Reshaping a nanobody against an Smr domain

The site on this target mixes greasy patches with charged and polar side chains, along two helices and the strands near them. A binder has to cover the nonpolar surface while leaving the polar groups either hydrogen bonded or open to water. The target is an Smr domain-containing protein from Acidobacteriota, and the binder is a nanobody. All structures and binding effects described here are inferred by computation, not observed in experiments.

Target sequence: MSLTIKTVNLKSDMPSVEEALQRLARELAIARKENVTLLKIIHGYGSTGAGGDIRIAVQRRLHDQIQEGQVRGCIFGENWSKTDDTTWRLLQAHSELKSDPHLGRRNQGITVVLL

Starting nanobody: QVQLVESGGGLVQPGGSLRLSCAASGIDVSKSLVGWYRQAPGKQRELVARSIDSRSANYADSVKGRFTISRDNDKSTVYLQMNSLKPEDTAVYYCNIQPMLGLIVLEGGSWGQGTQVTVSS

The predicted pose of the binder on its target:
């Protein structure tokens, strides 16, 4: 399966949590129409430290989307590395991801979404 | 080989309750997306409930508040508690279990043979 990868930034223009979630919904809808298979979401780690409000809200919404059947899954950025079992198995299935510049950085400000 | 066997269906009066069970083998229920679907005669199979874990589930609007999906990982069994049953709940109920890796749904899910639920006065 070939991958179509897109990156979107939800934190640009300093949005509220509600505005970020609205942008997430729009970007997911666009990504599905464009047949994107892997969507990298930049949501920020939060200037407040351990998990900014946008990060938390986005990750909770994505969890709900999996249960609703709207996304196949996600990998949180701190787990986007070869030492993570989920990421490792994805890399075995899609070796082109081994060159992704975010891989191995354990960047809590992103989430990788499989559509 | 994954095998799913549903049980617990039957004939019940409106307002009654049933608990469906889905015994699973060949798959780790604790690391799976579990679900119940139903199909009435002449209709398409429709989602009833799906859950990644015991803390949350997605329910069809027609069953919210009346049905509860649950699992017992030690017994490799998924349940559907059905309360306040109505004639429109009459259908064959199917269990579906899809393996997961972390928060990624994998291919290779399986369906059971179904169990009949009939709600009639």
């Amino acid at each position: 399966m070939s991958l179509t990868i897109k990156t979107v930034n939800l934190k640009s223009d300093m949005p509220s949590v509600e505005e970020a979630l609205q942008r997430l919904a729009r970007e997911l809808a666009i990504a599905r129409k464009e047949n994107v298979t892997l969507l990298k979401i930049i949501h920020g780690y939060g200037s407040t430290g351990a998990g900014g409000d946008i990060r938390i809200a986005v990750q909770r919404r994505l969890h709900d989307q999996i249960q609703e059947g709207q996304v196949r899954g996600c990998i949180f950025g701190e787990n986007w590395s070869k030492t993570d079992d989920t990421t490792w198995r994805l890399l075995q299935a899609h070796s082109e991801l081994k060159s992704d510049p975010h891989l191995g950085r354990r960047n809590q400000g992103i989430t990788v979404v499989l559509l | 080989q994954v095998q799913l066997v549903e049980s617990g269906g039957g004939l019940v009066q409106p307002g009654g309750s049933l608990r469906l069970s889905c015994a699973a083998s060949g798959i780790d229920v604790s690391k799976s997306l579990v679900g119940w679907y139903r199909q009435a005669p002449g209709k398409q199979r429709e989602l009833v409930a799906r859950s990644i874990d015991s803390r949350s589930a997605n329910y069809a609007d027609s069953v919210k508040g009346r049905f509860t999906i649950s699992r017992d990982n030690d017994k490799s069994t998924v349940y559907l508690q059905m309360n306040s049953l109505k004639p429109e709940d009459t259908a064959v109920y199917y269990c579906n279990i899809q393996p997961m890796l972390g928060l990624i749904v994998l291919e290779g899910g399986s369906w059971g043979q179904g169990t009949q639920v009939t709600v009639s006065s």

Residues are numbered sequentially along each chain, not by an antibody scheme. The nanobody's CDR2 loop lies against the target helix bearing His63, Ile66, Gln67 and Glu68. Its CDR3 loop pairs with the target strand from Arg72 to Phe76 and reaches Thr86 and Arg89 on another helix. Each step makes one or more replacements in the nanobody and is compared with the current lead, initially the starting design.

The first step is I104P in CDR3, where Ile104 packs against the target's Gly73, Ile75, Thr86 and Leu114. With this replacement, predicted affinity falls sharply. No reliable binding mode emerges. Proline restricts the backbone, and here it may distort the stretch between binder residues 103 and 105, both of which hydrogen bond to the target strand.

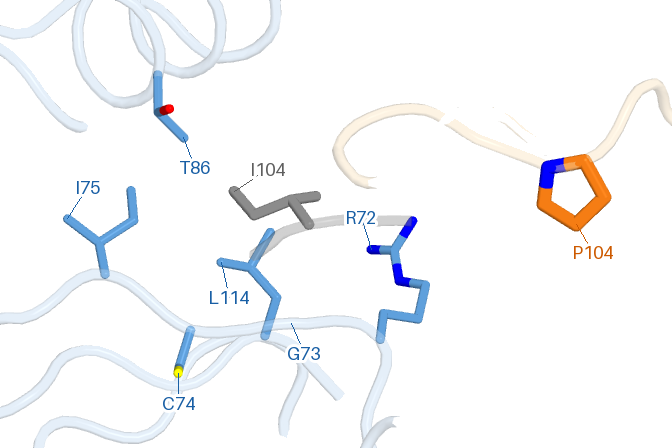
I104P, overlaid on the earlier design's pose near target Gly73, Ile75, Thr86 and Leu114, with the old side chain gray, the new one orange and target residues blue. Only one of the repeated predictions is pictured each time, with dashes for its possible hydrogen bonds; a bond that most other predictions lack is treated as absent in the text.

Next door is L103I. Leu103 shares a backbone hydrogen bond with the target's Cys74 and rests on Cys74 and Phe76. The computed verdict is that the change strongly destabilizes binding. The variant cannot be placed with confidence. Isoleucine is the same size as leucine but branches closer to the backbone, which may spoil the fit where the two chains meet.

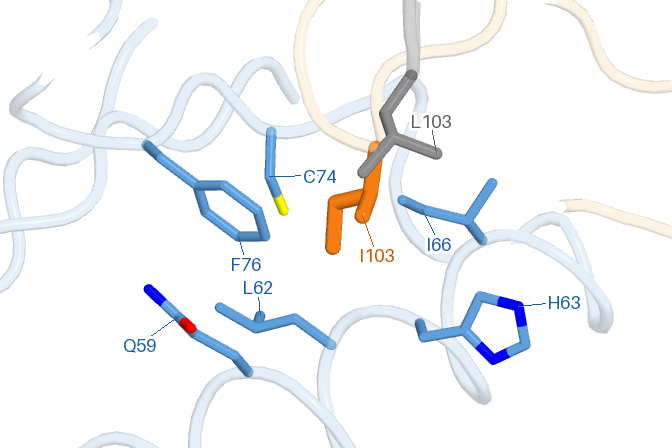
L103I with target His63, Ile66, Cys74 and Phe76.

In CDR2, A57V replaces an alanine that only grazes the target's Gln67. This variant is likely a far looser binder than the current lead. Its position on the target is uncertain, and so faint a contact does not explain the loss. Ala57 may matter to the shape of the loop itself.

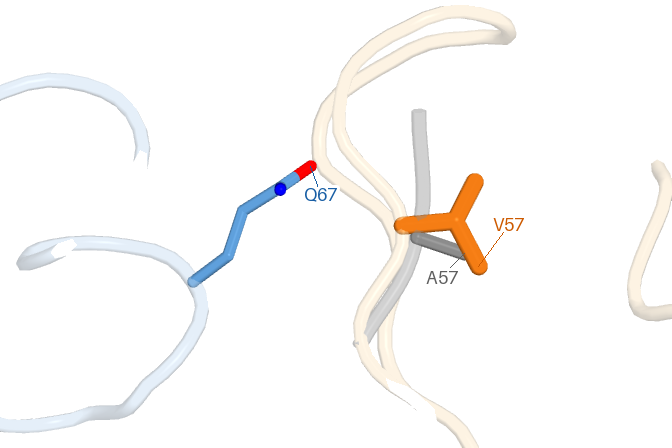
A57V, overlaid on the earlier design's pose, beside target Gln67.

One step combines R50H, L101I and V105L. The binder's Arg50 brushes target residues Ile66 to Gly69, Leu101 packs against Thr86 and Arg89, and Val105 forms a backbone hydrogen bond with Arg72. Together, the replacements are predicted to reduce affinity greatly. No dependable complex is modelled, and the loss cannot be assigned to any one of the three.

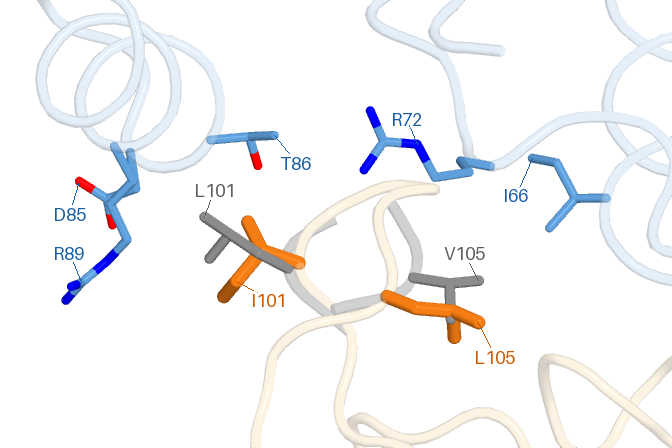
L101I and V105L, overlaid on the earlier design's pose, near target Arg72, Thr86 and Arg89.

G102D adds a side chain to a CDR3 glycine that lightly touches the target's Thr86. The variant is expected to bind much less tightly than the current lead, which is still the starting design. It has no well-defined placement. The loop may need glycine's flexibility here, or the new negative charge may sit poorly near the target's Asp85.

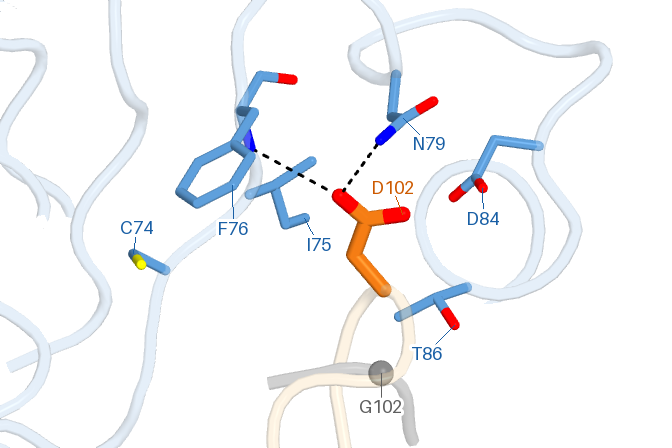
G102D with target Cys74, Phe76, Asp84 and Thr86.

Another step joins I52L, L101V and I104L. The binder's Ile52 packs against the target's His63, Ile66 and Gln67 and makes a backbone hydrogen bond with Gln67. Leu101 lies on Thr86 and Arg89, and Ile104 on Gly73, Ile75, Thr86 and Leu114. With these replacements, predicted affinity rises, and the variant becomes the current lead.

Leu52 keeps the contacts that isoleucine made. Val101 packs on Asp85 and Thr86 and gains a backbone hydrogen bond with Thr86, while Leu104 now rests on Arg72 and Thr86. Elsewhere, the binder's Arg50 hydrogen bonds to the backbone of the target's Glu68, and its Leu106 meets Arg89. CDR3 seems to have settled differently, though no single replacement can take the credit.

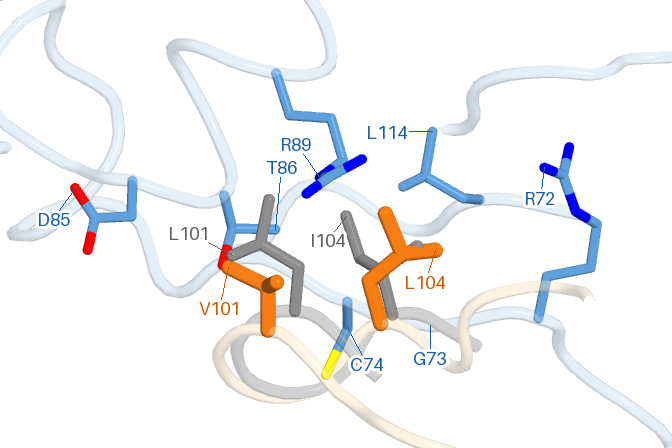
I104L and L101V with target Arg72, Asp85, Thr86, Arg89 and Leu114.

V101L returns leucine to the position where valine touches the target's Asp85 and Thr86. The change is computed to stabilize binding and is carried forward. Leu101 keeps both contacts and the hydrogen bond with Thr86, and it also reaches Arg89, although the binder's Arg50 loses its bond to Glu68. The longer side chain probably helps by covering the nonpolar stem of the target arginine. This suggests that the previous gain came from position 52, position 104 or both, and that a successful combination can conceal a less suitable member.

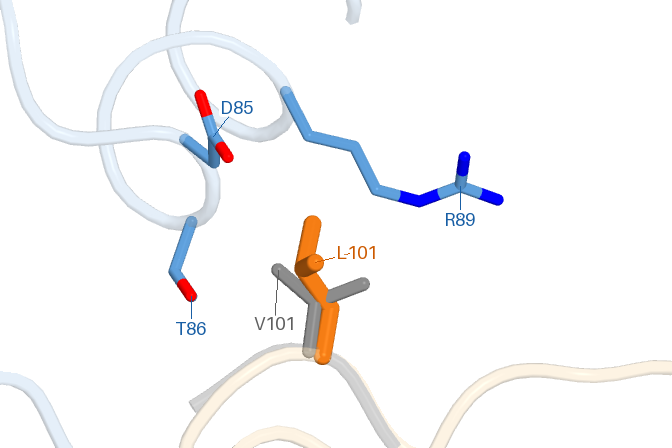
V101L with target Asp85, Thr86 and Arg89.

L52W puts a large aromatic side chain where Leu52 sits against the target's His63, Ile66 and Gln67. The resulting binder is likely far looser than the current lead. The model finds no convincing arrangement for it. Isoleucine and leucine both fit here, so tryptophan is plausibly too bulky to lie against the helix.

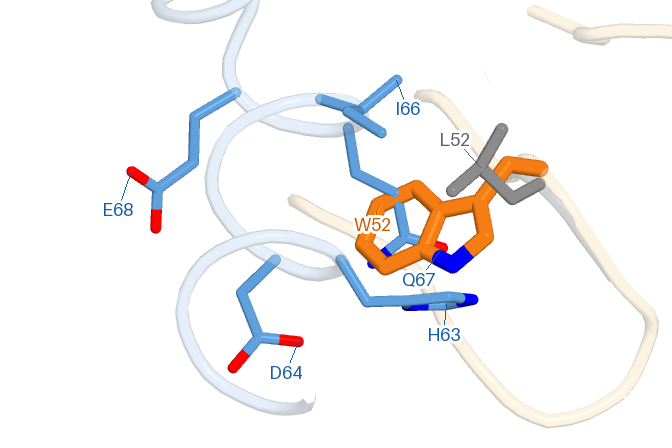
L52W, overlaid on the earlier design's pose, near target His63, Ile66 and Gln67.

L52Y exchanges the same leucine, with the same three helix contacts, for tyrosine. For the binder in complex with the target, this is predicted to be a strongly affinity-reducing change. Again the placement is unreliable. The two aromatic results suggest a space suited to a medium-sized aliphatic group.

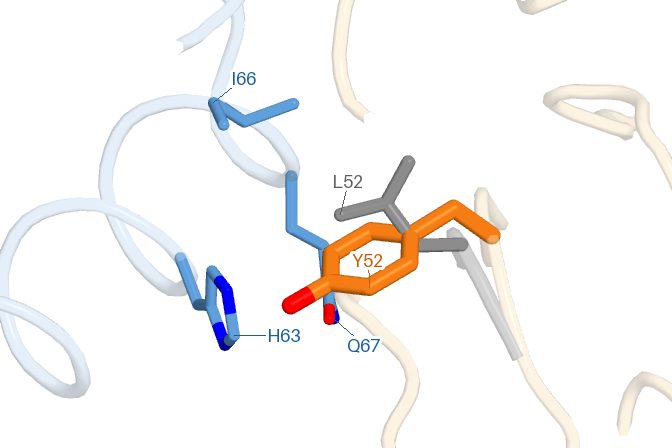
L52Y with target His63, Ile66 and Gln67.

L101W enlarges the CDR3 leucine that spans the target's Asp85, Thr86 and Arg89. The modelled variant binds much less tightly than the current lead. It settles into no trustworthy complex. Although leucine improves on valine here, a rigid double ring probably exceeds the available room.

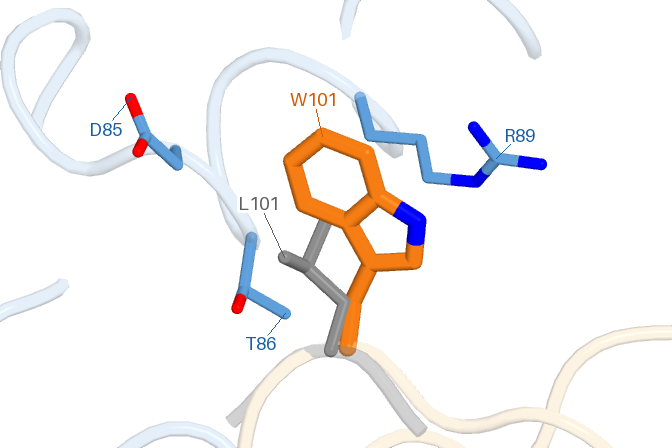
L101W with target Asp85, Thr86 and Arg89.

S51T, D53L and L101K are made together. The binder's Ser51 skims the target's Gln67, Asp53 hydrogen bonds to His63, and Leu101 covers Asp85, Thr86 and Arg89. In this case, affinity will probably drop a long way. No clear binding mode remains. Removing a hydrogen-bonding group and bringing a positive charge near Arg89 are both possible causes, but this step cannot separate them from each other or from S51T.

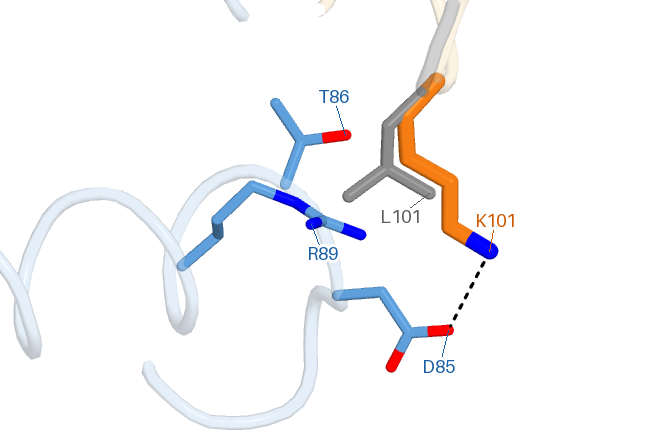
L101K with target Asp85, Thr86 and Arg89.

A57K places a long, charged side chain at the alanine that just reaches the target's Gln67. The computed verdict is a severe destabilization of binding. As with valine at this position, the variant cannot be docked with confidence, perhaps because the loop has little room for either.

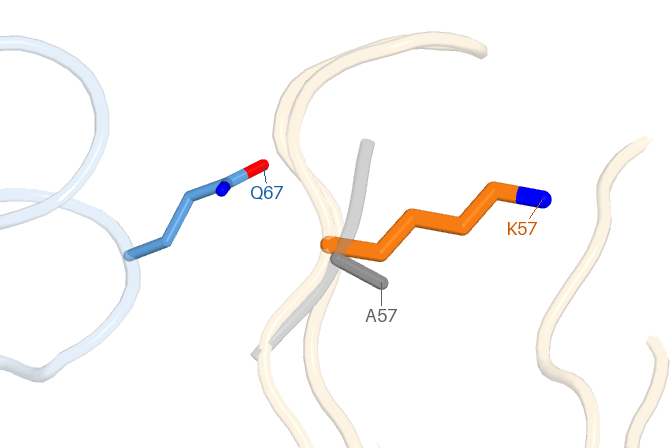
A57K, overlaid on the earlier design's pose, beside target Gln67.

A57S adds only a hydroxyl to that same alanine at the edge of the target's Gln67. This binder is likely much looser than the current lead. Ser57 still grazes Gln67, so the contacts offer no explanation. Since nonpolar, charged and small polar replacements all fare badly, alanine may be needed to hold CDR2 in shape.

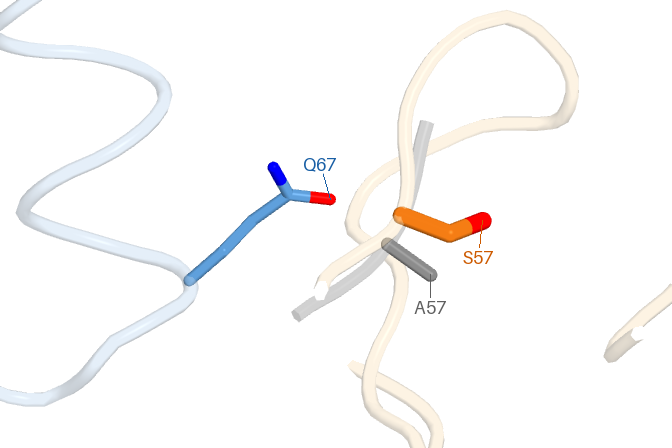
A57S beside target Gln67.

D53Y replaces the CDR2 aspartate that hydrogen bonds to the target's His63. The change is predicted to reduce affinity. Tyr53 makes no lasting contact with the target, and the surrounding contacts shift. The binder's Arg55 and Leu103 now pack on His63 while Leu52 leaves it, Ser56 trades its hydrogen bond with Gln67 for a backbone one, and Asn58 loses Glu68. Aspartate probably anchors the loop to the helix in a way that the new contacts do not make up for.

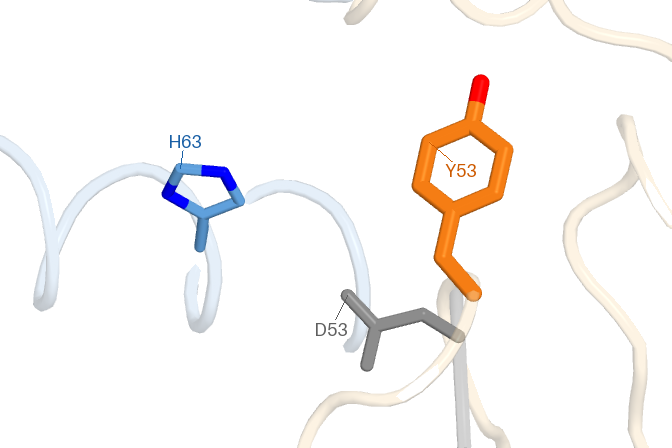
D53Y beside target His63.

N58Y changes a binder asparagine that packs against the target's Gln67 and Glu68. The variant is expected to bind more tightly than the current lead and takes its place. Tyr58 touches the same two residues. Its ring likely offers a broader surface to the nonpolar stems of these polar side chains.

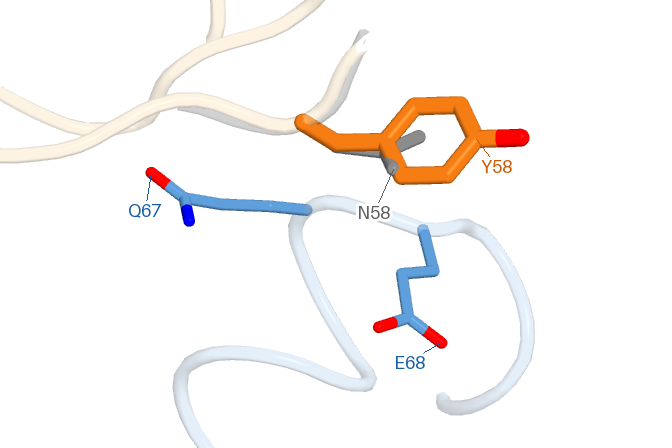
N58Y with target Gln67 and Glu68.

Y58F removes the hydroxyl from the tyrosine lying on the target's Gln67 and Glu68. Predicted affinity stays about the same, and the current lead keeps its tyrosine. Phe58 retains both contacts, which suggests that the ring supplies the benefit and the hydroxyl adds little.

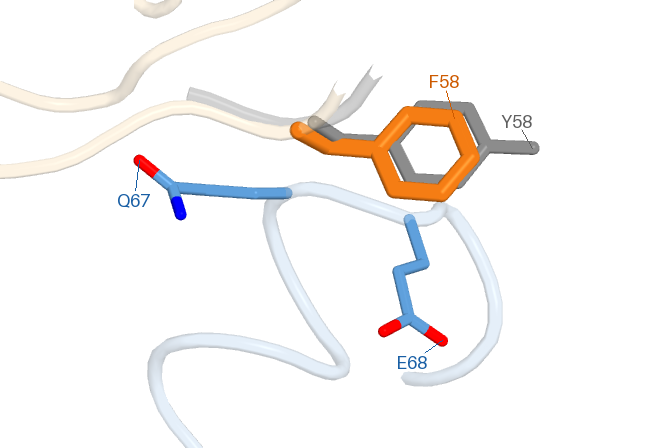
Y58F with target Gln67 and Glu68.

The best design overall carries I52L, N58Y and I104L, with position 101 back at its original leucine. It is predicted to bind far better than the starting nanobody, and its interface is modelled with confidence.

Final nanobody: QVQLVESGGGLVQPGGSLRLSCAASGIDVSKSLVGWYRQAPGKQRELVARSLDSRSAYYADSVKGRFTISRDNDKSTVYLQMNSLKPEDTAVYYCNIQPMLGLLVLEGGSWGQGTQVTVSS

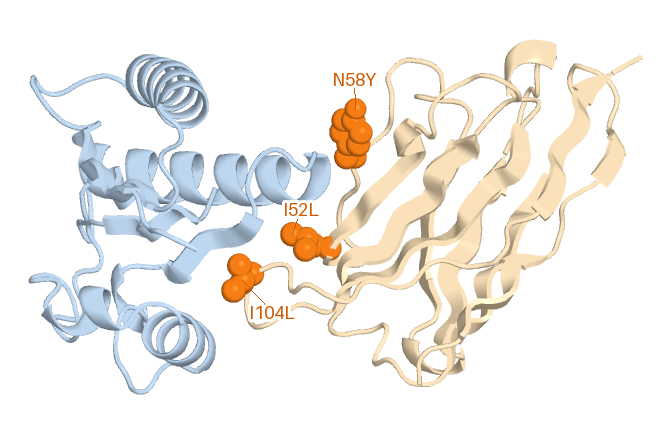
The whole final complex, with the target pale blue, the binder pale orange and side chains that differ from the start shown as orange spheres.

The predictions favor a binder that holds this target with both loops. In CDR2, they favor a medium aliphatic side chain at position 52 against the target's His63, Ile66 and Gln67, aspartate at 53 to hydrogen bond with His63, and tyrosine or phenylalanine at 58 over Gln67 and Glu68. The binder's Ser56 adds a hydrogen bond to Gln67.

In CDR3, the favored design pairs the backbone at positions 103 and 105 with the target's Cys74 and Arg72. Leucines supply the packing: Leu101 on Asp85, Thr86 and Arg89, Leu103 on Cys74 and Phe76, Leu104 on Arg72, Thr86 and Leu114, and Leu106 on Arg89. The predictions argue against aromatics at binder position 52, tyrosine at 53, tryptophan at 101, isoleucine at 103 and proline at 104. They also favor keeping Ala57 and Gly102, small residues that seem to matter despite hardly touching the target.